An antibody Fv against flagellar FliJ

The target is FliJ from Eubacteriales, a helical protein of the bacterial flagellar export apparatus. The site is a helical surface with leucines and glutamines at one end and a cluster of acidic side chains at the other.

Target sequence: MARFSFRLQPFLNLKEMMEKNIKNELGIAVQKYQQQLLVLSEIREEIDIQQQEFRKEGISLTTPLKLRQRMEYIKVVQNREKVQIERVNEEKRNVDKIRKRLMETMKEKKILEKLKERQLDEFKKEQEKKQQLLVDEIVSFKETVTPQNEA

Starting Fv: VH: QVQLVESGPEMRKPGESLKISCKTSGYTTSYRTLAWVRQLPGKGLQWMGIISPSDGDARYHPSVQGHVTMSTDSSLTTAYLQWSSLKASDTGIYYCARNLLYSTHGPIFSSWGQGTLVTVSS VL: DIQLTQSPDSLAVSLGERATINCKSSQSLLDPFGLFIYLAWYQHKSGQPPKLLFFWGSRRYSGVSDRFSGSGSGTDFTLTIDNLQAEDVALYYCQHDLDLPVNFGQGTKLEIK

This is the structural model for those sequences.
């Protein structure tokens, strides 16, 4: 009995292993990106709290010094937000880079899978062809040497 | 550490009005979205709706739309849930919940009030 | 509306064993860019408010024991509790945050066997 063998199976196996490894790397990168988003959320809330406190001080009896101190702190936190947005964008670019590598590996794996599927179909057709030729030979021999007594 | 403190237990008759509250502790003005989640007798948790304190925009679960009203005070420290006409089927525990994130991404409830028992019976 | 179906409705697990709770969504909760899974898990003990366990599918909330883990993809999600302790007796809920209205699963009651 003939067995199907895919000549490029080692390359297919390699792409499957690469896909698994890149998926793990992507998971770690996504968690890092999510962490930076959580930090950004905290900074944005701090800004809104400070801006509301500044508005309250604007209608209360407070010193110009306290108002200036609040304004300077708001500027410091707004700068932290700007820096944190760049951290978020950096982590997003890293995620996109890893996702691009995953897509390339999956595409290459799919090409090899399609090639294997086609070669398997061709192998099956050749086995069916060989089996039909054997059946035809048997039927021809029966008609030559033994009169047909069946329905 | 933000804590949510709800108003105390309430007893009412069908047809009466009620307003319950959820207050942020620790001197923190809440700009994060707040939700009301209830648990009726023998049932699981049910999200009732969410309110954005910054613009007062409230979105309701269809099952309570038109039956309840959500609001906040002008200082943004207290959220309210109110009924103009209670039903016996409103009996249950009502939780307020605060969104984990300041952003508009989907609500994830990290801080919860202790729950307000509302009993509506003849 | 997005519906969440939990299974089982209740389970009893021996101390020190593994408890597994499943949640199935009527549609995918995966962000198209793979940055988020719009699913959270909550623990609700009698006499206490619910507590957040996981969000974005598998991200552990602060203070949640390492014995808990969240996993899953697309429409099928799992909460796993290893080395079950007596204090883990509670109702457990999944919740989606993909779209409004927000829905919880019907809940799963976890008991000690």
């Amino acid at each position: 009995m003939a067995r199907f063998s895919f000549r490029l199976q080692p390359f297919l196996n390699l792409k499957e292993m690469m896909e698994k490894n890149i998926k793990n790397e992507l998971g770690i990168a996504v968690q890092k990106y999510q962490q930076q988003l959580l930090v950004l959320s905290e900074i944005r809330e701090e800004i809104d709290i400070q801006q509301q406190e500044f508005r309250k001080e604007g209608i209360s009896l407070t010193t110009p010094l306290k108002l200036r101190q609040r304004m300077e702190y708001i500027k410091v936190v707004q700068n932290r937000e700007k820096v944190q947005i760049e951290r978020v964008n950096e982590e997003k670019r890293n995620v996109d880079k890893i996702r691009k590598r995953l897509m390339e590996t999956m595409k290459e794996k799919k090409i090899l899978e399609k090639l294997k599927e086609r070669q398997l179909d061709e192998f099956k057709k050749e086995q069916e062809k060989k089996q039909q030729l054997l059946v035809d030979e048997i039927v021809s021999f029966k008609e030559t040497v033994t009169p047909q007594n069946e329905a | 550490q933000v804590q949510l403190v709800e108003s105390g237990p309430e007893m009412r008759k069908p047809g009466e009005s009620l307003k319950i509250s959820c207050k942020t502790s620790g001197y923190t003005t809440s700009y994060r979205t707040l939700a009301w989640v209830r648990q009726l007798p023998g049932k699981g948790l049910q999200w009732m709706g969410i309110i954005s304190p910054s613009d007062g925009d409230a979105r309701y679960h269809p099952s309570v739309q038109g039956h309840v009203t959500m609001s906040t005070d002008s200082s943004l420290t207290t959220a309210y849930l109110q009924w103009s006409s209670l039903k016996a089927s409103d009996t249950g525990i009502y939780y307020c919940a605060r969104n984990l994130l300041y952003s508009t991404h989907g609500p994830i409830f990290s801080s919860w009030g202790q729950g307000t028992l509302v009993t509506v019976s003849s | 509306d997005i519906q969440l179906t939990q299974s089982p409705d209740s389970l009893a697990v021996s101390l020190g064993e593994r408890a597994t709770i499943n949640c199935k969504s009527s549609q995918s909760l995966l962000d198209p860019f793979g940055l988020f899974i719009y699913l959270a898990w909550y623990q609700h003990k009698s006499g206490q408010p619910p507590k957040l366990l996981f969000f974005w599918g598998s991200r552990r909330y602060s203070g949640v024991s390492d014995r808990f883990s969240g996993s899953g993809s697309g429409t099928d999600f799992t909460l796993t509790i290893d080395n079950l302790q007596a204090e883990d007796v509670a109702l457990y809920y999944c919740q989606h945050d993909l779209d409004l209205p927000v829905n919880f699963g019907q809940g799963t009651k976890l008991e000690i066997k």

Nothing here is measured: the structures are predicted, and each outcome reflects how a model scores that variant's interface. Numbering is sequential along each chain; binder residues are marked VH or VL, and unmarked residues belong to FliJ.

At the start, VH R32 and VH R98 form salt bridges with E45, while VH Y102 lies across R44, E45 and D48. The light chain covers Y33, L37, L38 and the neighbouring glutamines. Each design is compared with its parent, the best sequence up to that point.

VL G34Y + VL L35E is inferior to the starting Fv by the score. The tyrosine gains a hydrogen bond and packing with K92. However, VL 35 gives up its packing on Y33 and K92 and its backbone hydrogen bond to Q34, and lies against L26 and V30 instead. A carboxylate beside those nonpolar residues plausibly costs more than the tyrosine adds.

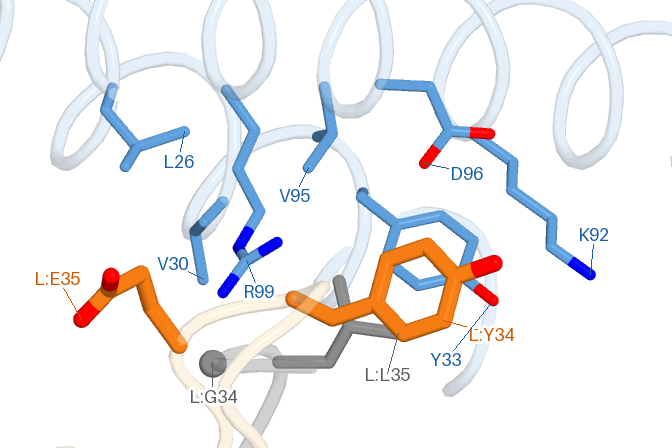
VL G34Y + VL L35E near L26, V30, Y33 and K92, with old side chains gray, new ones orange and target residues blue. In every panel, a dashed line is a polar contact in that particular model; some don't hold up in repeat predictions, and the text doesn't count them.

VH Y31R + VH F109Y improves the modelled interface and becomes the parent. VH 31 trades a hydrogen bond to Q52 for a salt bridge with D48, still packing on Q52 although it approaches the like charge of R55. Nearby, VH S30 gains a hydrogen bond to E45. Neither ring at VH 109 makes a lasting target contact, so charge pairing is the likelier explanation.

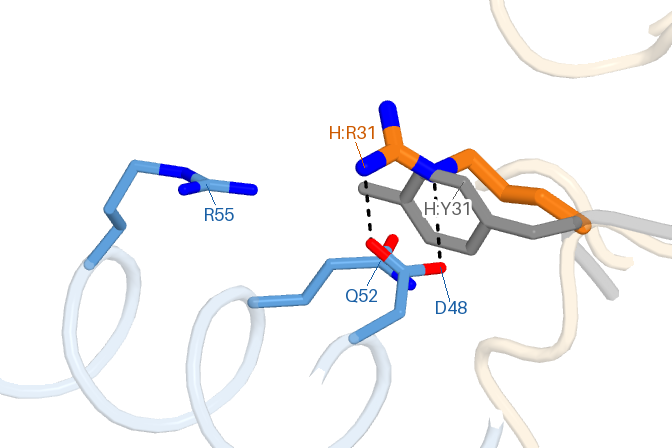
VH Y31R beside D48, Q52 and R55.

With VH L101R + VL S58K, the modelled interface deteriorates sharply. The leucine packs on L38, whereas the arginine only grazes S41 and E45, and the lysine loses the serine's faint contact with Q31. Hydrogen bonds from VH T29 and VH S30 also disappear. The added charges find no partner, and apparently cannot replace the lost packing.

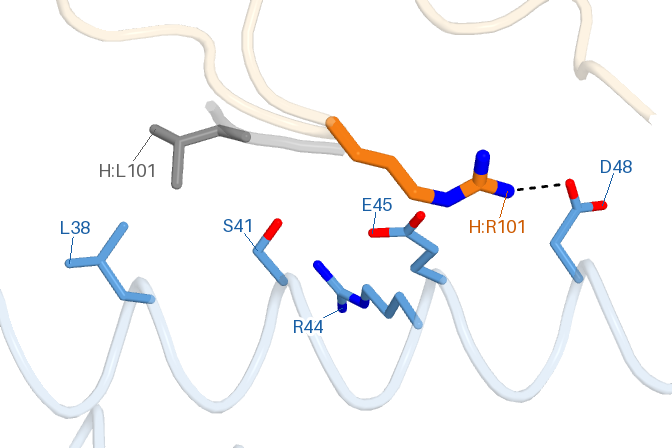
VH L101R with L38, S41 and E45.

VH L101G + VL F33I is far inferior by the score, and the model cannot place the Fv reliably. In the parent, VH L101 rests on L38 and VL F33 makes a backbone hydrogen bond to R99. Glycine removes a packing side chain and may loosen CDR-H3, though the isoleucine could also contribute.

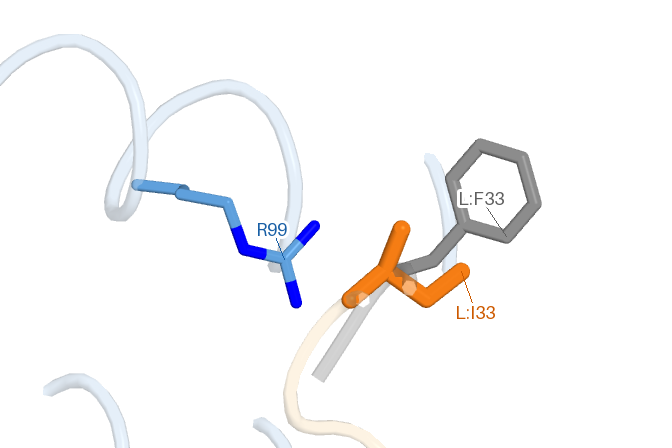
VL F33I next to R99.

VH R31H + VL G34Y + VL R59Y makes the modelled interface deteriorate greatly, and the pose shifts. The histidine merely brushes D48, so that salt bridge is gone. VL Y59 packs on Q34, Q35 and L38 but lacks the arginine's hydrogen bonds to Q34, Q35 and the Q31 backbone. These polar losses seem to outweigh new packing, including that of VL Y34 on L26 and R99.

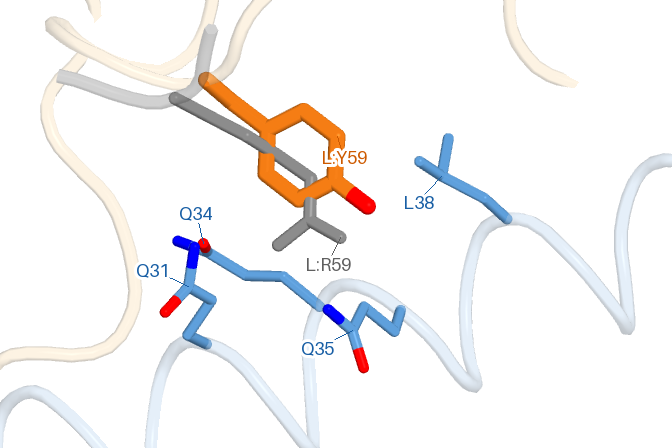
VL R59Y among Q31, Q34, Q35 and L38.

The score ranks VH S30T + VL F33Y + VL F36V as inferior to the parent. VH 30 loses its hydrogen bond to E45, while VL 33 keeps its backbone bond to R99. Where VL F36 covers Y33, Q34 and L37, the shorter valine hardly reaches the helix. Either loss could explain the decline.

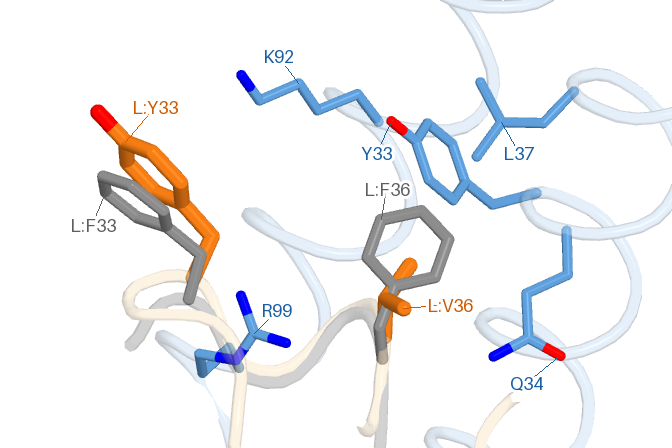
VL F33Y + VL F36V with Y33, Q34, L37 and R99.

For VH R31T + VH R32H + VH R98E, the modelled interface deteriorates severely, leaving no dependable pose. The parent's three arginines form salt bridges with E42, E45 and D48 between them. Removing them all and introducing a carboxylate probably turns attraction to this acidic patch into repulsion.

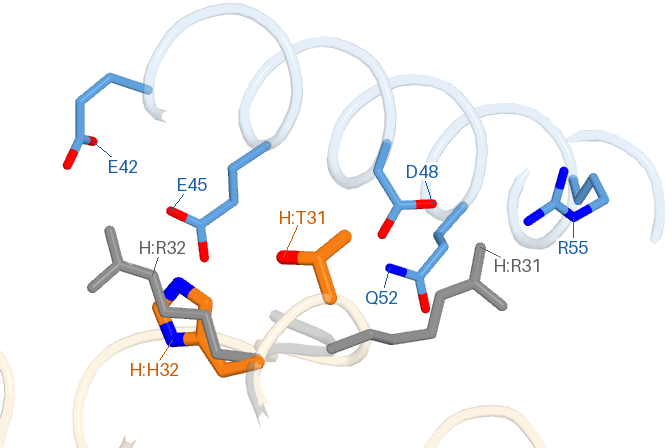
VH R31T + VH R32H, laid onto the parent's pose, near E42, E45 and D48.

VH T29S + VH Y102F + VH G106D is superior by the score and is carried forward. VH 29 moves from Q52 to pack and hydrogen bond with E45 and D48. VH Y27 now engages E46 and I49, although VH S30 lets go of E45. VH F102 loses the hydroxyl's bond to D48 but retains the ring packing and the backbone bond to S41, and VH 106 has no stable contact before or after. The gain plausibly comes from a better seated CDR-H1, but no substitution is tested alone.

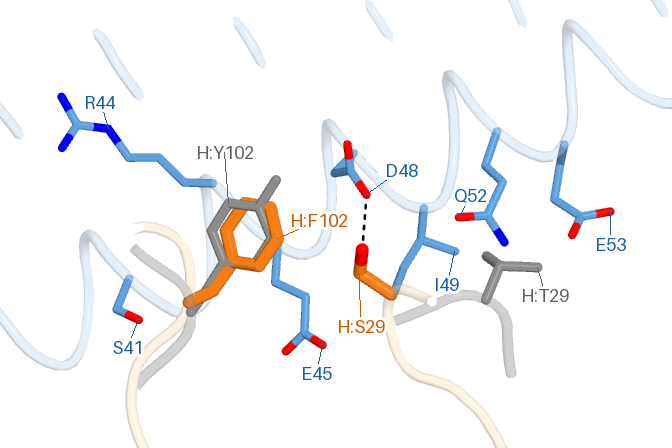
VH T29S + VH Y102F along S41, R44, E45, D48 and Q52.

With VH S30P + VH S103P + VL G34Y, the modelled interface improves, and this design becomes the parent. VH P30 replaces a hydrogen bond to Q52 with packing, and VH P103 reaches R44 from a previously unengaged position. Both prolines may also stiffen their loops. Where glycine scarcely meets the target, VL Y34 packs on L26, R99, L102 and M103, although VL F33 loses its backbone bond to R99. That largely nonpolar patch should suit a ring. The same tyrosine appears in two inferior designs above, so the accompanying substitutions evidently matter.

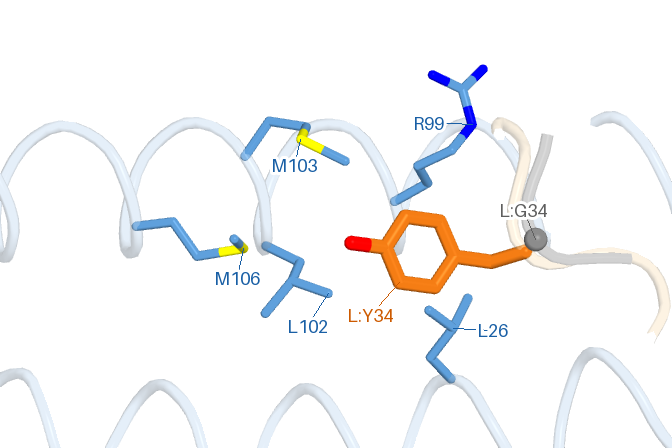
VL G34Y with L26, R99, L102, M103 and M106.

VH L100D + VL F55L is markedly inferior by the score, and its placement is uncertain. In the parent, VL F55 packs on L38 and VH L100 lightly touches L38 and S41. Putting a charge beside that leucine while shrinking its aromatic partner may spoil the hydrophobic patch, or disturb the support for CDR-H3.

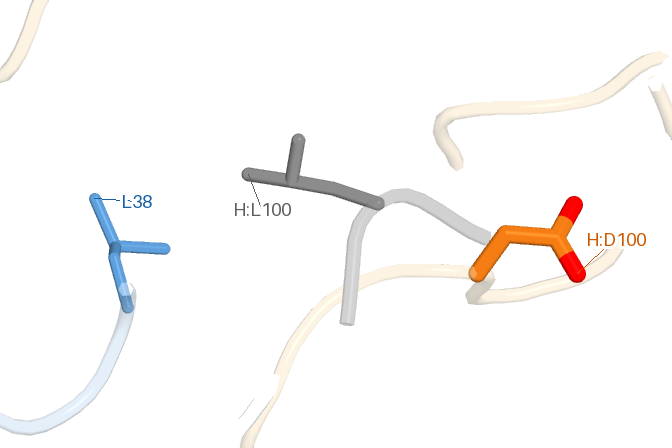
VH L100D beside L38.

The modelled interface deteriorates substantially with VH S29Y + VH R32K + VH F102Y. The lysine preserves the salt bridge to E45, and VH Y102 regains a hydrogen bond to D48. VH Y29, however, only packs on E45, without the serine's hydrogen bonds, and VH Y27 moves from E46 and Q50 toward Q52 and E53. This suggests that a bulky residue at VH 29 displaces the loop.

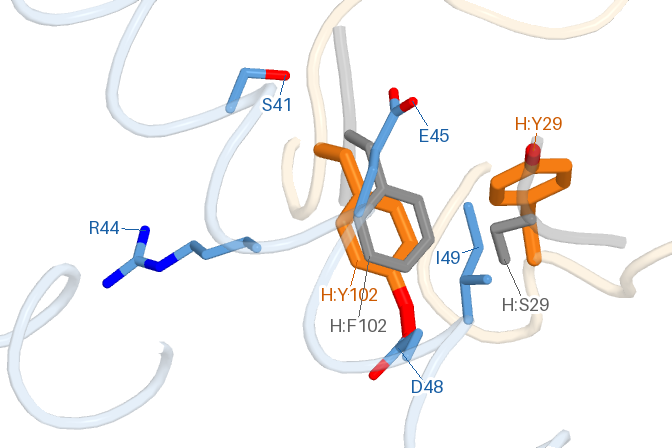
VH S29Y + VH F102Y near S41, R44, E45 and D48.

By the score, VH L100G + VH F102Y + VL F33K is far inferior, with no trustworthy pose to inspect. A lysine where VL F33 packs on R99 could bring like charges together, and glycine at VH 100 may destabilize its loop. The leucine's slight target contact explains little, so any role it has is probably structural. Tyrosine at VH 102 is a weaker suspect, since earlier parents accommodate it.

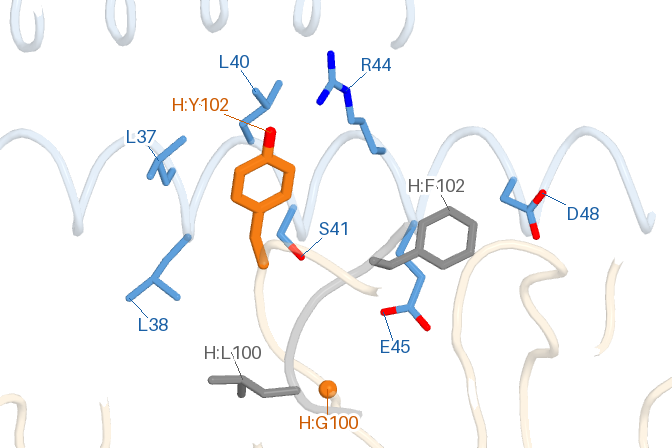
VH L100G + VH F102Y, superposed on the parent's pose, with L38, S41, R44, E45 and D48.

VH T28V + VL Y34F + VL F36N leaves the score essentially unchanged, and the parent is retained. VL F34 keeps the packing on L26, R99 and M103, suggesting that the ring matters more than its hydroxyl. VL N36 exchanges packing on L37 for a hydrogen bond to Q34, and VL W56 takes up L37. These gains may offset the loss of the VH T28 and VH R98 interactions with E45 and of the VL L35 bond to Q34.

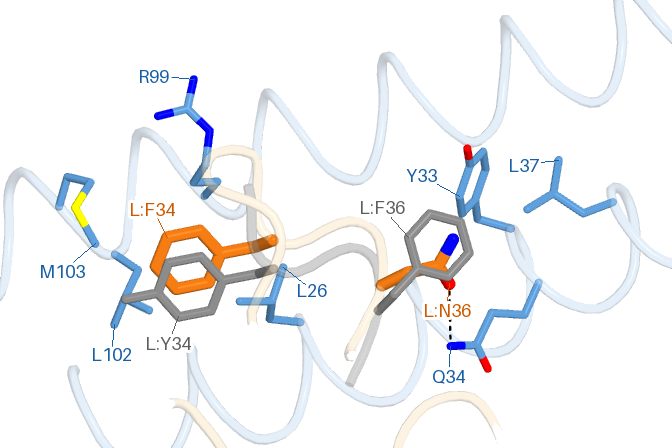
VL Y34F + VL F36N with L26, Q34, L37, R99 and M103.

On making VH Y27H + VH S29D + VH R32E, the modelled interface deteriorates steeply and the pose becomes unreliable. In the parent these positions hydrogen bond to E46, Q50 and D48 and form a salt bridge with E45. Two new carboxylates would face an already acidic surface, making repulsion the natural inference.

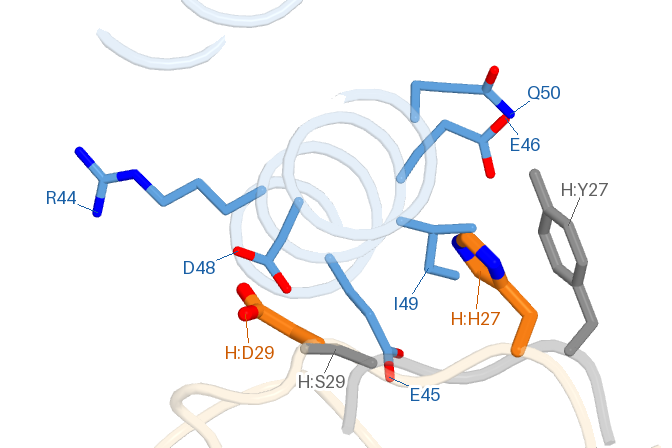
VH Y27H + VH S29D, laid onto the parent's pose, near E45, E46, D48 and Q50.

VH R32I + VL F36S + VL F55H is greatly inferior by the score, and no convincing complex emerges. The substitutions remove a charge that pairs with E45 and replace the phenylalanines on L37 and L38 with more polar residues. Both halves of the interface change together, so their shares cannot be separated.

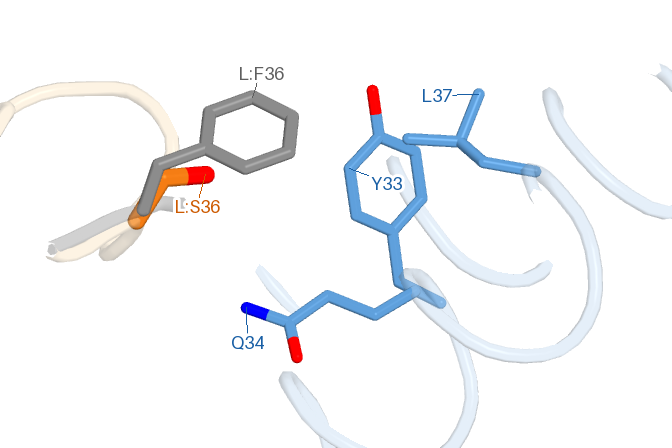
VL F36S, superposed on the parent's pose, beside Y33, Q34 and L37.

With VH R31H + VH F102Y + VL L35G, the modelled interface deteriorates considerably. Histidine again fails to maintain the D48 salt bridge, VH Y102 packs only on R44, and VH R98 loses E45. Glycine at VL 35 gives up Y33, V95 and the backbone bond to Q34, while VL Y34 comes away from L26 and R99. The leucine may therefore help position its neighbour.

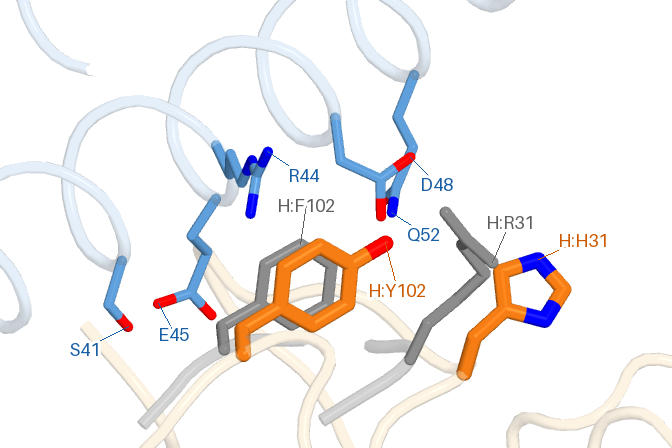
VH R31H + VH F102Y with S41, R44, E45, D48 and Q52.

The best design overall carries VH T29S + S30P + Y31R + Y102F + S103P + G106D + F109Y, together with VL G34Y. It is far superior to the starting Fv by the score, although its interface is predicted with only moderate confidence.

Its sequence: VH: QVQLVESGPEMRKPGESLKISCKTSGYTSPRRTLAWVRQLPGKGLQWMGIISPSDGDARYHPSVQGHVTMSTDSSLTTAYLQWSSLKASDTGIYYCARNLLFPTHDPIYSSWGQGTLVTVSS VL: DIQLTQSPDSLAVSLGERATINCKSSQSLLDPFYLFIYLAWYQHKSGQPPKLLFFWGSRRYSGVSDRFSGSGSGTDFTLTIDNLQAEDVALYYCQHDLDLPVNFGQGTKLEIK

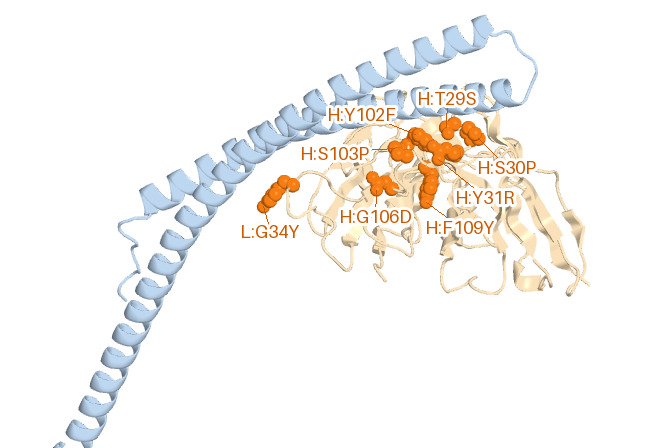
The whole final complex, with FliJ pale blue, the Fv pale orange and side chains that differ from the start as orange spheres.

Since substitutions always come in groups, the preferences at single positions are inferences. At the acidic end, the predictions favor arginines at VH 31, 32 and 98 facing D48 and E45, a small hydrogen-bonding residue at VH 29, tyrosine at VH 27, and an aromatic ring at VH 102. Prolines fit at VH 30 and 103. Around L38 they favor leucines at VH 100 and 101 and aromatics at VL 55 and 56, with VL R59 bonding to the glutamines. In CDR-L1 they favor a ring at VL 34 for the patch around L26 and M103, flanked by VL F33 and VL L35; VL 36 accepts phenylalanine or, in one setting, asparagine. They disfavor acidic residues opposite the acidic patch, charges or glycine in place of these binder leucines, histidine at VH 31 and bulk at VH 29.